Client: Which surface of the target, a YCII-related domain-containing protein from Heterotrichida, does my nanobody cover?

Target: MLQSSLQRFKHYLLTYKYVADMAAKRGPHREAHIAYAKAFEPKGLLLGGALQDPIDSGILLFDSDEATVKEYARNDPYTKNGLVTDFTVREIMLAFGTIKPK

Starting nanobody: QVQLVESGGGLVQPGGSLRLSCAASGSVDFTVSMGWYRQAPGKQRELVAHITSSGSIKYADSVKGRFTISRDNAKNTVYLQMNSLKPEDTAVYYCNERYFRRRSTSPYTMRNEDSWGQGTQVTVSS

Backbone model:
């Protein structure tokens, strides 16, 4: 009987949409943003990066609960400094690839 | 949508005090910051003070030690106590709130928005 209890093994995709000219505007905040992200690698952040050409979106993959991911987004230096126009948090089922659930 | 209503502006002599209030109404999913900006005639709007949801406060250098920002979360109201006022403080003072709201058409999306009040005039002159 494997019911809704599978929610303990869920993964979440955090997607940021960034302001125009993010490449220039992130400069003063980028070091803090990276430090924040690195502090979460032991807490479930599996992968993160920015879409390029242009830099208009960020993608972060978590092995964590949804509440933790939302709190991560709320406290991100990019969010706190007005560089994020929207963010979404959605469950993703990891089906294949080289990044495997532990 | 958040609506912001400022009050407390007026005419005051140099060295005097005023207390501005800004009441917020409307629903948000979470607040990033609330604060005060000012704009003198012919000048750009500039930050005076803001307070984040975590309690961090920032002041413009020109007002440090004279102005104090505070917030009453129960009333969704932010205050600016302005002491030792100078003629250079003459401006329209605007309240601002930056916040995230869930979009009704996308339950997974939080959108960053900000709202501005209509402004309240502060005039410091003898």
């Amino acid at each position: 009987m494997l019911q809704s209890s599978l929610q303990r093994f869920k993964h979440y995709l955090l997607t940021y949409k960034y302001v125009a000219d993010m490449a220039a505007k992130r400069g003063p905040h980028r070091e803090a943003h990276i430090a924040y992200a690195k502090a979460f690698e032991p807490k479930g952040l599996l992968l993160g990066g920015a879409l390029q050409d242009p830099i208009d979106s960020g993608i972060l993959l978590f092995d964590s609960d949804e509440a933790t991911v939302k709190e991560y987004a709320r406290n991100d230096p990019y969010t706190k400094n007005g560089l994020v126009t929207d963010f979404t948090v959605r469950e993703i089922m990891l089906a294949f690839g080289t990044i495997k659930p532990k | 949508q958040v609506q912001l209503v400022e009050s407390g502006g007026g005419l005051v002599q140099p060295g005097g005090s005023l207390r501005l209030s800004c009441a917020a109404s409307g629903s948000v999913d979470f607040t990033v910051s609330m604060g005060w900006y000012r704009q003198a005639p012919g000048k750009q709007r500039e930050l005076v003070a803001h307070i984040t949801s975590s309690g961090s406060i920032k002041y413009a250098d020109s007002v440090k030690g004279r102005f104090t920002i505070s917030r009453d979360n129960a009333k969704n109201t932010v205050y600016l106590q302005m002491n030792s006022l100078k003629p250079e403080d003459t401006a329209v003072y605007y309240c601002n709130e930056r916040y995230f709201r869930r979009r009704s058409t996308s339950p997974y999306t939080m959108r960053n928005e900000d709202s501005w009040g209509q402004g309240t005039q502060v005039t410091v002159s003898s």

Consultant: It covers the target's strand from Thr85 to Arg90, the preceding loop, and helical residues including Lys70, Arg74 and Thr79. Binder residues 108 to 112, in CDR3, run along that strand, while its Phe30 and Phe100 rest against the target's Phe87. Numbering is sequential along each chain, not an antibody scheme. All structures and binding effects here come from computation, not experiment.

Client: Taking that design as the current lead, with substitutions always in the binder, what about Ser33 to Gly, Ser106 to Arg and Asn112 to Pro?

Consultant: This mutant is predicted to bind worse, and its position is uncertain. Neither serine has a steady contact, but Asn112 hydrogen-bonds to the target's backbone at Val84 and Thr85. Proline lacks a backbone NH and may disrupt that pairing.

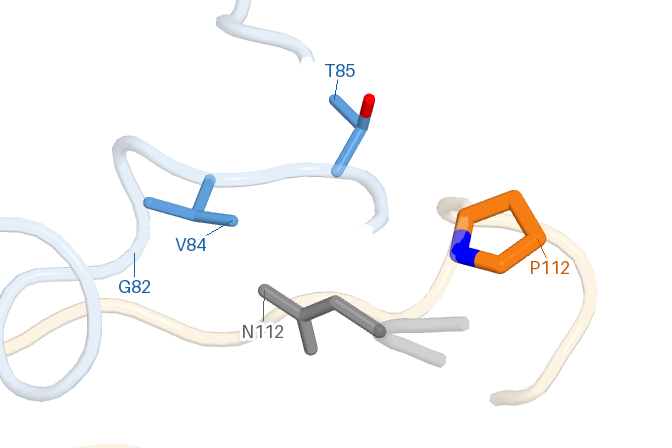
Asn112 to Pro, overlaid on the lead's pose near Val84 and Thr85, with the old side chain gray, the new orange and target residues blue. In every panel, a dashed line is a polar contact in that particular model; some don't hold up in repeat predictions, and the text doesn't count them.

Client: And Phe30 to Asp with Tyr108 to Leu?

Consultant: Predicted binding is weaker, with no reliable placement. Phe30 lies against the target's Arg74 and Phe87, and Tyr108 against its Arg90. Losing either aromatic ring could be responsible.

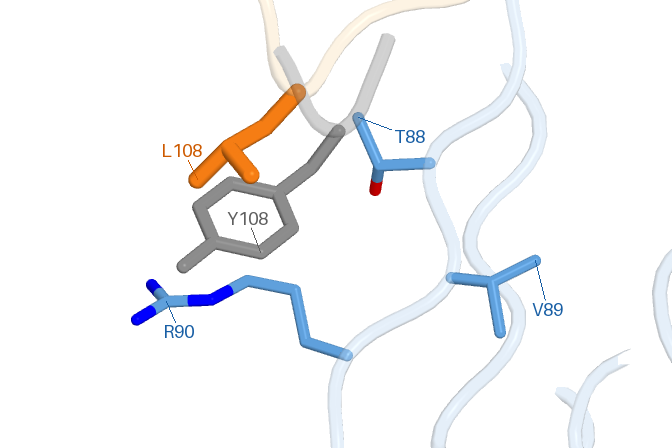
Tyr108 to Leu beside the target's Val89 and Arg90.

Client: How about Tyr108 to Glu, Thr109 to Asp and Arg111 to Lys?

Consultant: It is predicted to bind worse. The new contacts are unclear, but Thr109 and Arg111 both touch the target's Asp86 in the lead, so added negative charge there may be repelled.

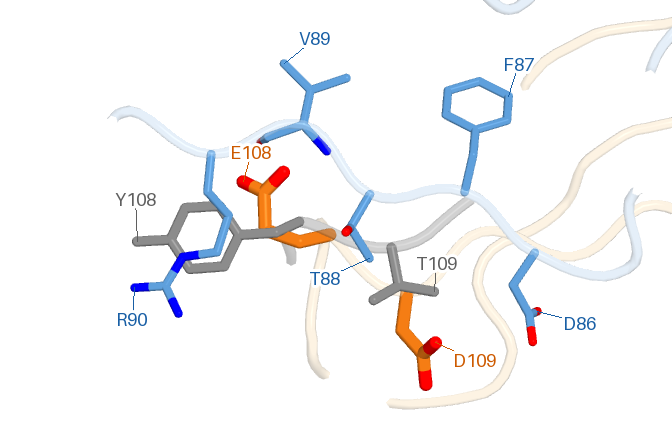
Tyr108 to Glu and Thr109 to Asp, overlaid on the lead's pose along target Asp86 to Arg90.

Client: Met110 to Lys and Asn112 to Glu?

Consultant: Predicted binding weakens, and no dependable arrangement emerges. Met110 pairs backbones with the target's Phe87 and leans on that residue, while Asn112 pairs with Thr85. Charged side chains may be costly to shield from water here.

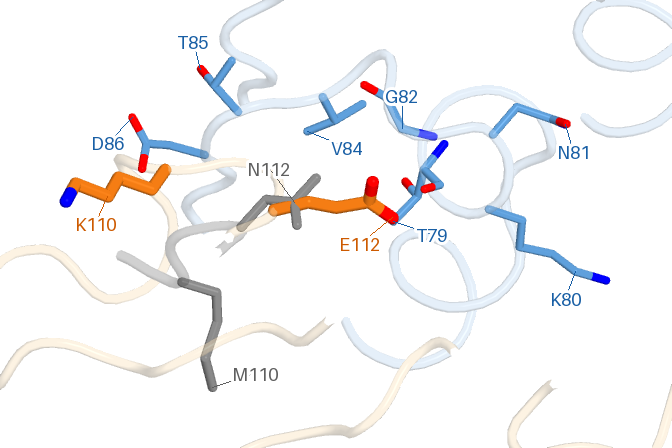
Met110 to Lys and Asn112 to Glu, overlaid on the lead's pose near target Val84, Thr85 and Asp86.

Client: What about Arg102 to Pro with Asn112 to Leu?

Consultant: This mutant is predicted to bind far better and becomes the current lead. Pro102 removes a positive charge near the target's Lys70. Leu112 gives up the hydrogen bond to Val84 but keeps the backbone pairing and contact with Thr85. The binder also gains salt bridges from Asp29 to the target's Arg74 and from Arg103 to Asp86, and Thr109 now hydrogen-bonds to Thr88. Neither substitution can take sole credit.

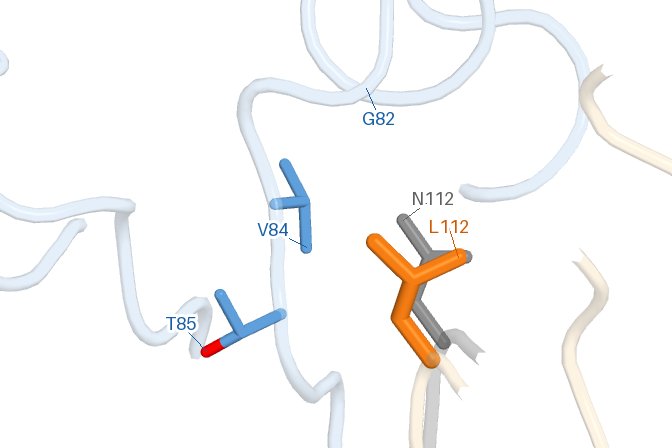
Asn112 to Leu beside the target's Gly82, Val84 and Thr85.

Client: From there, Phe30 to Leu, Thr109 to Asp and Arg111 to Asn?

Consultant: Predicted binding is much weaker, and the docking is uncertain. In the lead, Phe30 meets the target's Arg74, Thr109 bonds to Thr88, and Arg111 forms a salt bridge with Asp86. Removing that positive charge while adding an acid nearby plausibly hurts.

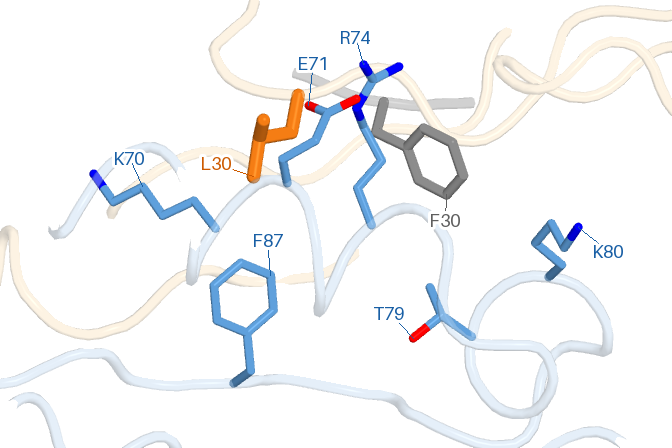
Phe30 to Leu near the target's Arg74, Thr79 and Phe87.

Client: Asp29 to His, Tyr108 to Trp and Arg111 to Val?

Consultant: It is predicted to bind far worse, with no trustworthy geometry. The substitutions remove charged partners for the target's Arg74 and Asp86 and enlarge the ring beside Arg90. Any of these could matter.

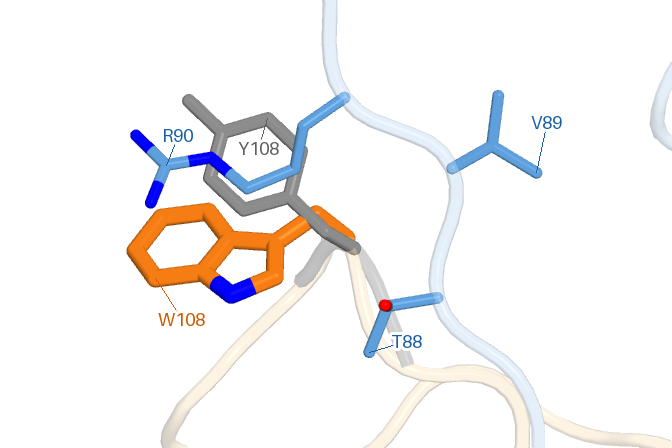
Tyr108 to Trp beside the target's Val89 and Arg90.

Client: Thr109 to Val with Leu112 to Pro?

Consultant: Much weaker binding is predicted, without a settled position. Valine resembles threonine but has no hydroxyl to offer the target's Thr88, and proline may spoil the backbone pairing with Thr85.

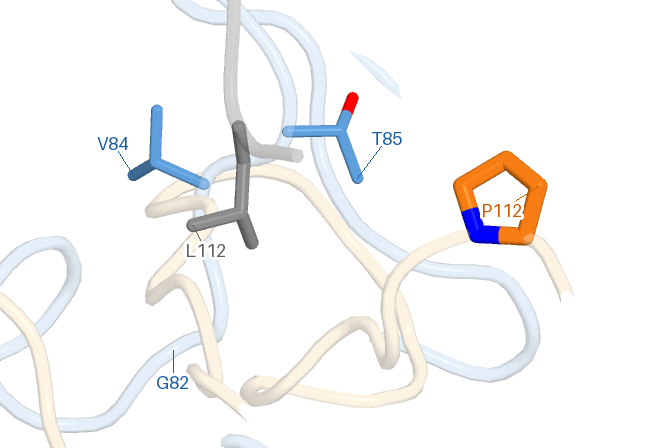
Leu112 to Pro, overlaid on the lead's pose near target Gly82, Val84 and Thr85.

Client: Val32 to Glu and Tyr108 to Arg?

Consultant: The mutant is predicted to bind worse. Val32 only grazes the target, whereas Glu32 hydrogen-bonds to the backbone of its Gly82. However, Arg108 loses tyrosine's backbone bond with Val89 and puts like charge beside Arg90, and the binder's Arg103 loses its salt bridge. Those costs seem to outweigh the gain.

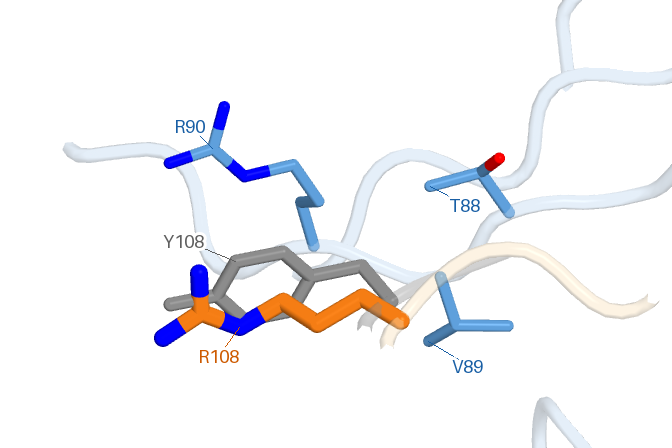
Tyr108 to Arg beside the target's Val89 and Arg90.

Client: Phe30 to Ala, Val32 to Leu and Arg111 to Lys?

Consultant: Predicted binding falls sharply, leaving the placement in doubt. Alanine cannot cover the target's Arg74 as a ring does, and lysine may not reproduce arginine's fit against Asp86. Leu32's part is unknown.

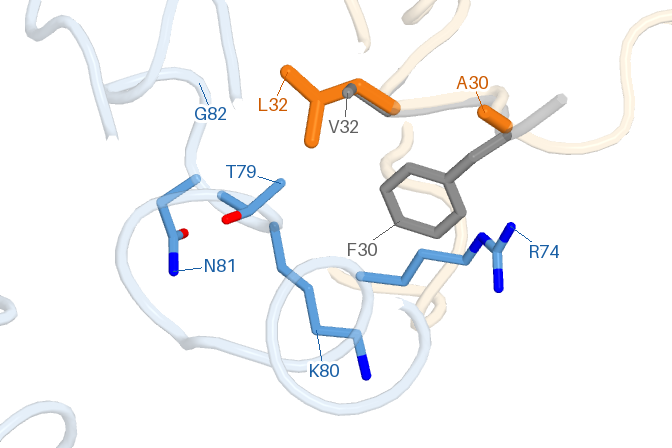
Phe30 to Ala and Val32 to Leu, overlaid on the lead's pose near target Arg74, Thr79 and Lys80.

Client: Asp29 to Tyr, Met110 to His and Arg111 to Tyr?

Consultant: It is predicted to bind worse. Tyr29 trades the salt bridge with the target's Arg74 for a hydrogen bond to Lys70's backbone and contact with Phe87. His110 keeps methionine's contacts with Phe87. Tyr111 merely skims Thr85 and Asp86, so losing arginine's grip on Asp86 is a likely cost.

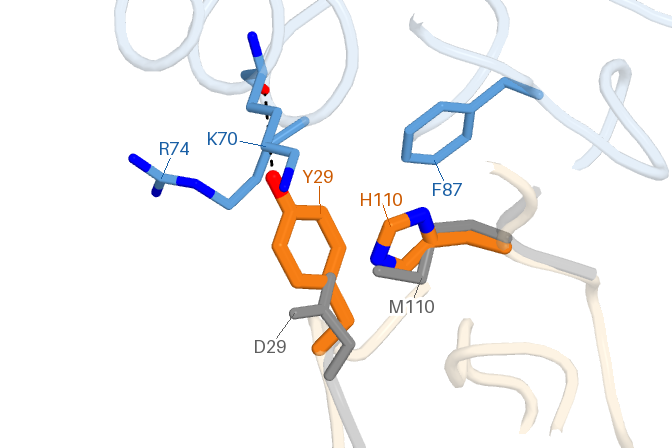
Met110 to His and Asp29 to Tyr near the target's Lys70, Arg74 and Phe87.

Client: Val32 to Ile, with Leu112 to Asn?

Consultant: Predicted binding is weaker. Ile32 touches the target as lightly as valine does. Asn112 regains its hydrogen bond to the target's Val84, while Arg103's salt bridge to Asp86 disappears. This suggests leucine suits the spot better despite forming fewer hydrogen bonds, though the substitution is not isolated.

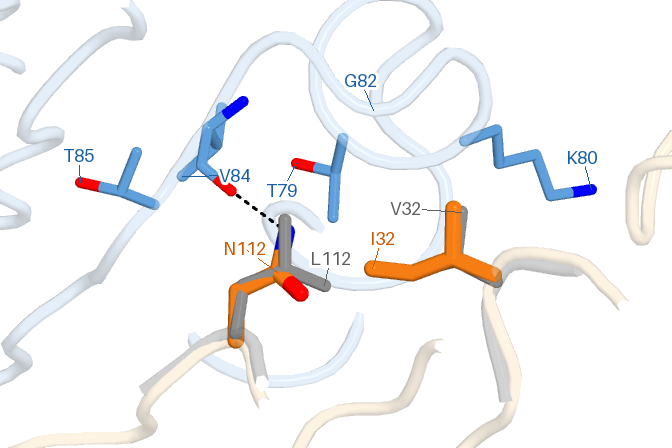
Leu112 to Asn and Val32 to Ile near the target's Lys80, Gly82 and Thr85.

Client: Thr52 to Ile, Phe100 to Arg and Leu112 to Lys?

Consultant: This one is predicted to bind far worse and cannot be placed reliably. Thr52 only brushes the target's Lys80, but Phe100 nestles against Thr79, Val84 and Phe87. That largely nonpolar patch probably suits arginine poorly, and Lys112 adds another charge beside Thr85.

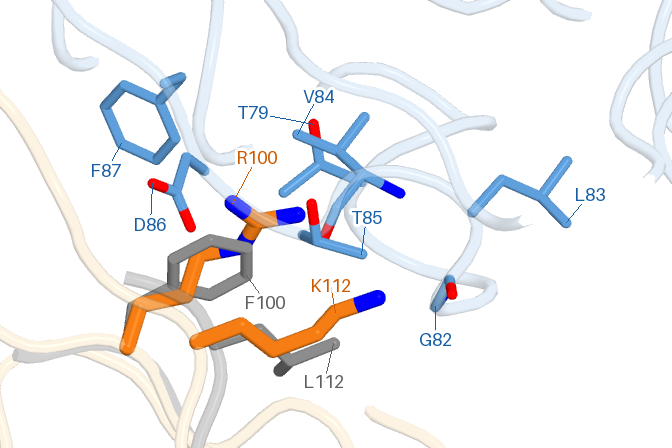
Phe100 to Arg and Leu112 to Lys, overlaid on the lead's pose near target Thr79, Thr85 and Phe87.

Client: Ile57 to Thr and Leu112 to Pro?

Consultant: Predicted binding is far weaker, with an unresolved interface. Ile57 has no steady target contact, so suspicion falls on proline interrupting the pairing with the target's Thr85. Every mutant so far carrying Pro112 ranks below its lead.

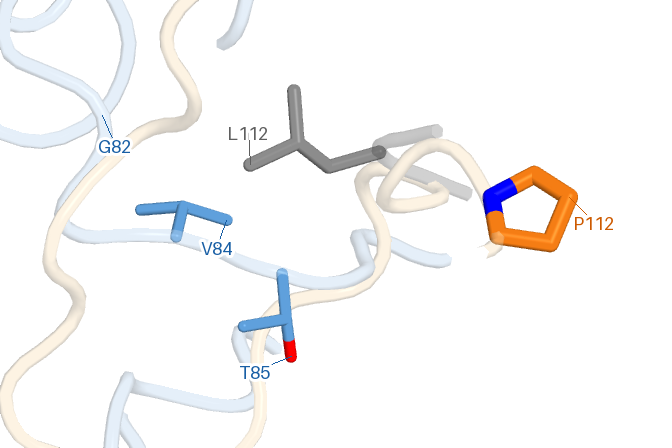
Leu112 to Pro, overlaid on the lead's pose beside target Val84 and Thr85.

Client: Arg98 to Ser and Leu112 to Phe?

Consultant: It is predicted to bind much worse, and its orientation is doubtful. Arg98 has only glancing contact with the target's Gly82. Phenylalanine may be too bulky beside Thr85, or Arg98 may support the binder's own loop.

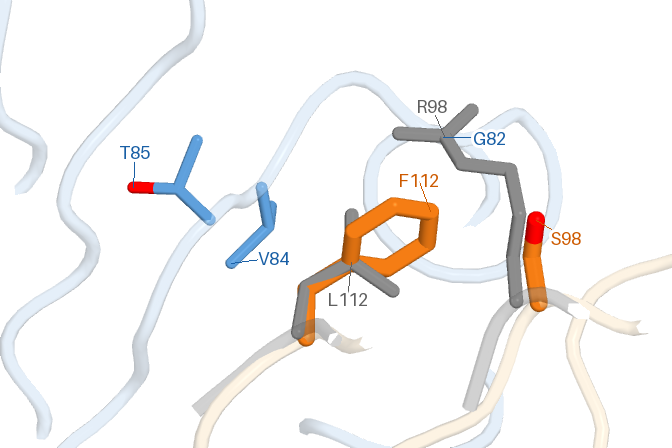
Leu112 to Phe and Arg98 to Ser near the target's Gly82, Val84 and Thr85.

Client: Val32 to Ile, Ser33 to Gly and Ser106 to Gly?

Consultant: Predicted binding is stronger, making this the current lead. Ile32 now sits against the target's Lys80. Neither glycine makes steady contact, but the binder's Pro107 reaches Thr88 and Arg90, and Tyr108 shifts from Arg90 to Lys70. The salt bridges from Asp29 and Arg103 vanish, so they appear dispensable. Ile32 makes no such firm contact in the earlier mutant, so the glycines may help the loops settle.

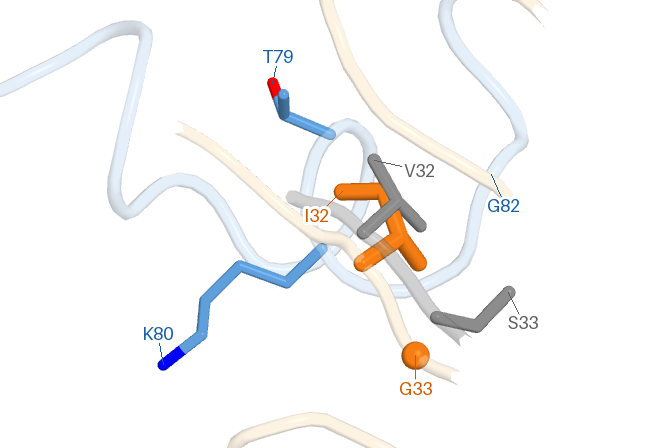
Val32 to Ile and Ser33 to Gly near the target's Thr79, Lys80 and Gly82.

Client: On that design, Lys58 to Asn, Pro102 to Arg and Asp114 to Glu?

Consultant: The mutant is predicted to bind better and takes over as the current lead. None of these positions steadily touches the target before or after, and Tyr108 loses a contact with the target's Phe87, so contacts do not explain the gain. Arg102 returns without its earlier closeness to Lys70, so proline is evidently not required.

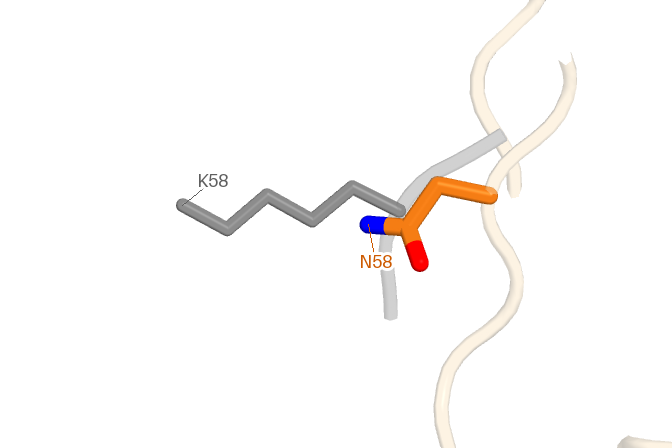
Lys58 to Asn, with no target residue close enough to draw.

Client: Ile32 to Met and Arg111 to Tyr?

Consultant: Predicted binding is far weaker. Met32 keeps the contact with the target's Lys80, but Tyr111 again hardly reaches Asp86, where arginine sits closely. That points toward position 111, without clearing methionine.

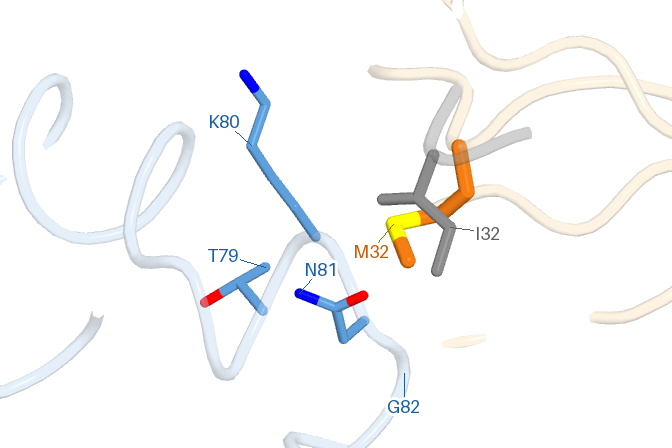
Ile32 to Met beside the target's Thr79, Lys80 and Gly82.

Client: Ser54 to Asp and Tyr108 to Arg?

Consultant: It is predicted to bind far worse. Asp54 turns a faint contact with the target's Lys80 into a salt bridge, and Arg108 forms another with Glu66. But Arg108 also sits near the positive Lys70 and loses tyrosine's backbone bond with Val89. Thr109's hydrogen bond to Thr88 and Pro107's contact with Arg90 go too. Strand pairing seems worth more than these new bridges.

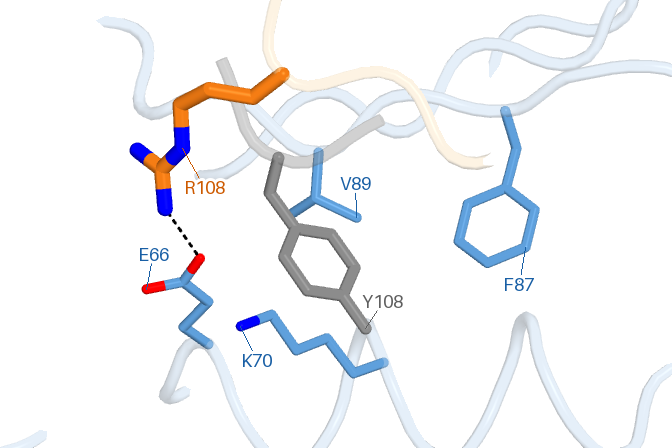
Tyr108 to Arg among the target's Glu66, Lys70, Phe87 and Val89.

Client: Which design comes out best overall?

Consultant: The current lead: QVQLVESGGGLVQPGGSLRLSCAASGSVDFTIGMGWYRQAPGKQRELVAHITSSGSINYADSVKGRFTISRDNAKNTVYLQMNSLKPEDTAVYYCNERYFRRRSTGPYTMRLEESWGQGTQVTVSS

It carries Val32 to Ile, Ser33 to Gly, Lys58 to Asn, Ser106 to Gly, Asn112 to Leu and Asp114 to Glu. It is predicted to bind far better than the starting design, with moderate confidence in the interface.

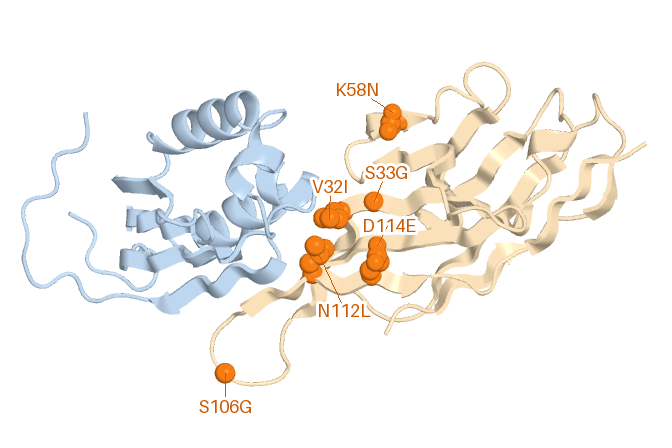
The final complex, with the target pale blue, the binder pale orange and side chains that differ from the start as orange spheres.

Client: So what does this target want from a binder?

Consultant: The predictions favor a CDR3 that pairs with the target's strand: binder Tyr108 with Val89, Met110 with Phe87, and Leu112 with Thr85. Along it, they favor tyrosine at 108 against the target's Lys70, a hydroxyl at 109 for Thr88, arginine at 111 beside Asp86, and a medium-sized nonpolar side chain at 112. Aromatic rings at binder positions 30 and 100 cover the target's Thr79 and Phe87, while Ile32 meets Lys80 and Pro107 meets Arg90.

They disfavor proline, charge or a bulky ring at 112, an acid at 109, arginine at 100 or 108, and giving up Phe30 or Arg111. Because the substitutions come in groups, these preferences are inferences, and an extra salt bridge or hydrogen bond does not by itself mean stronger predicted binding.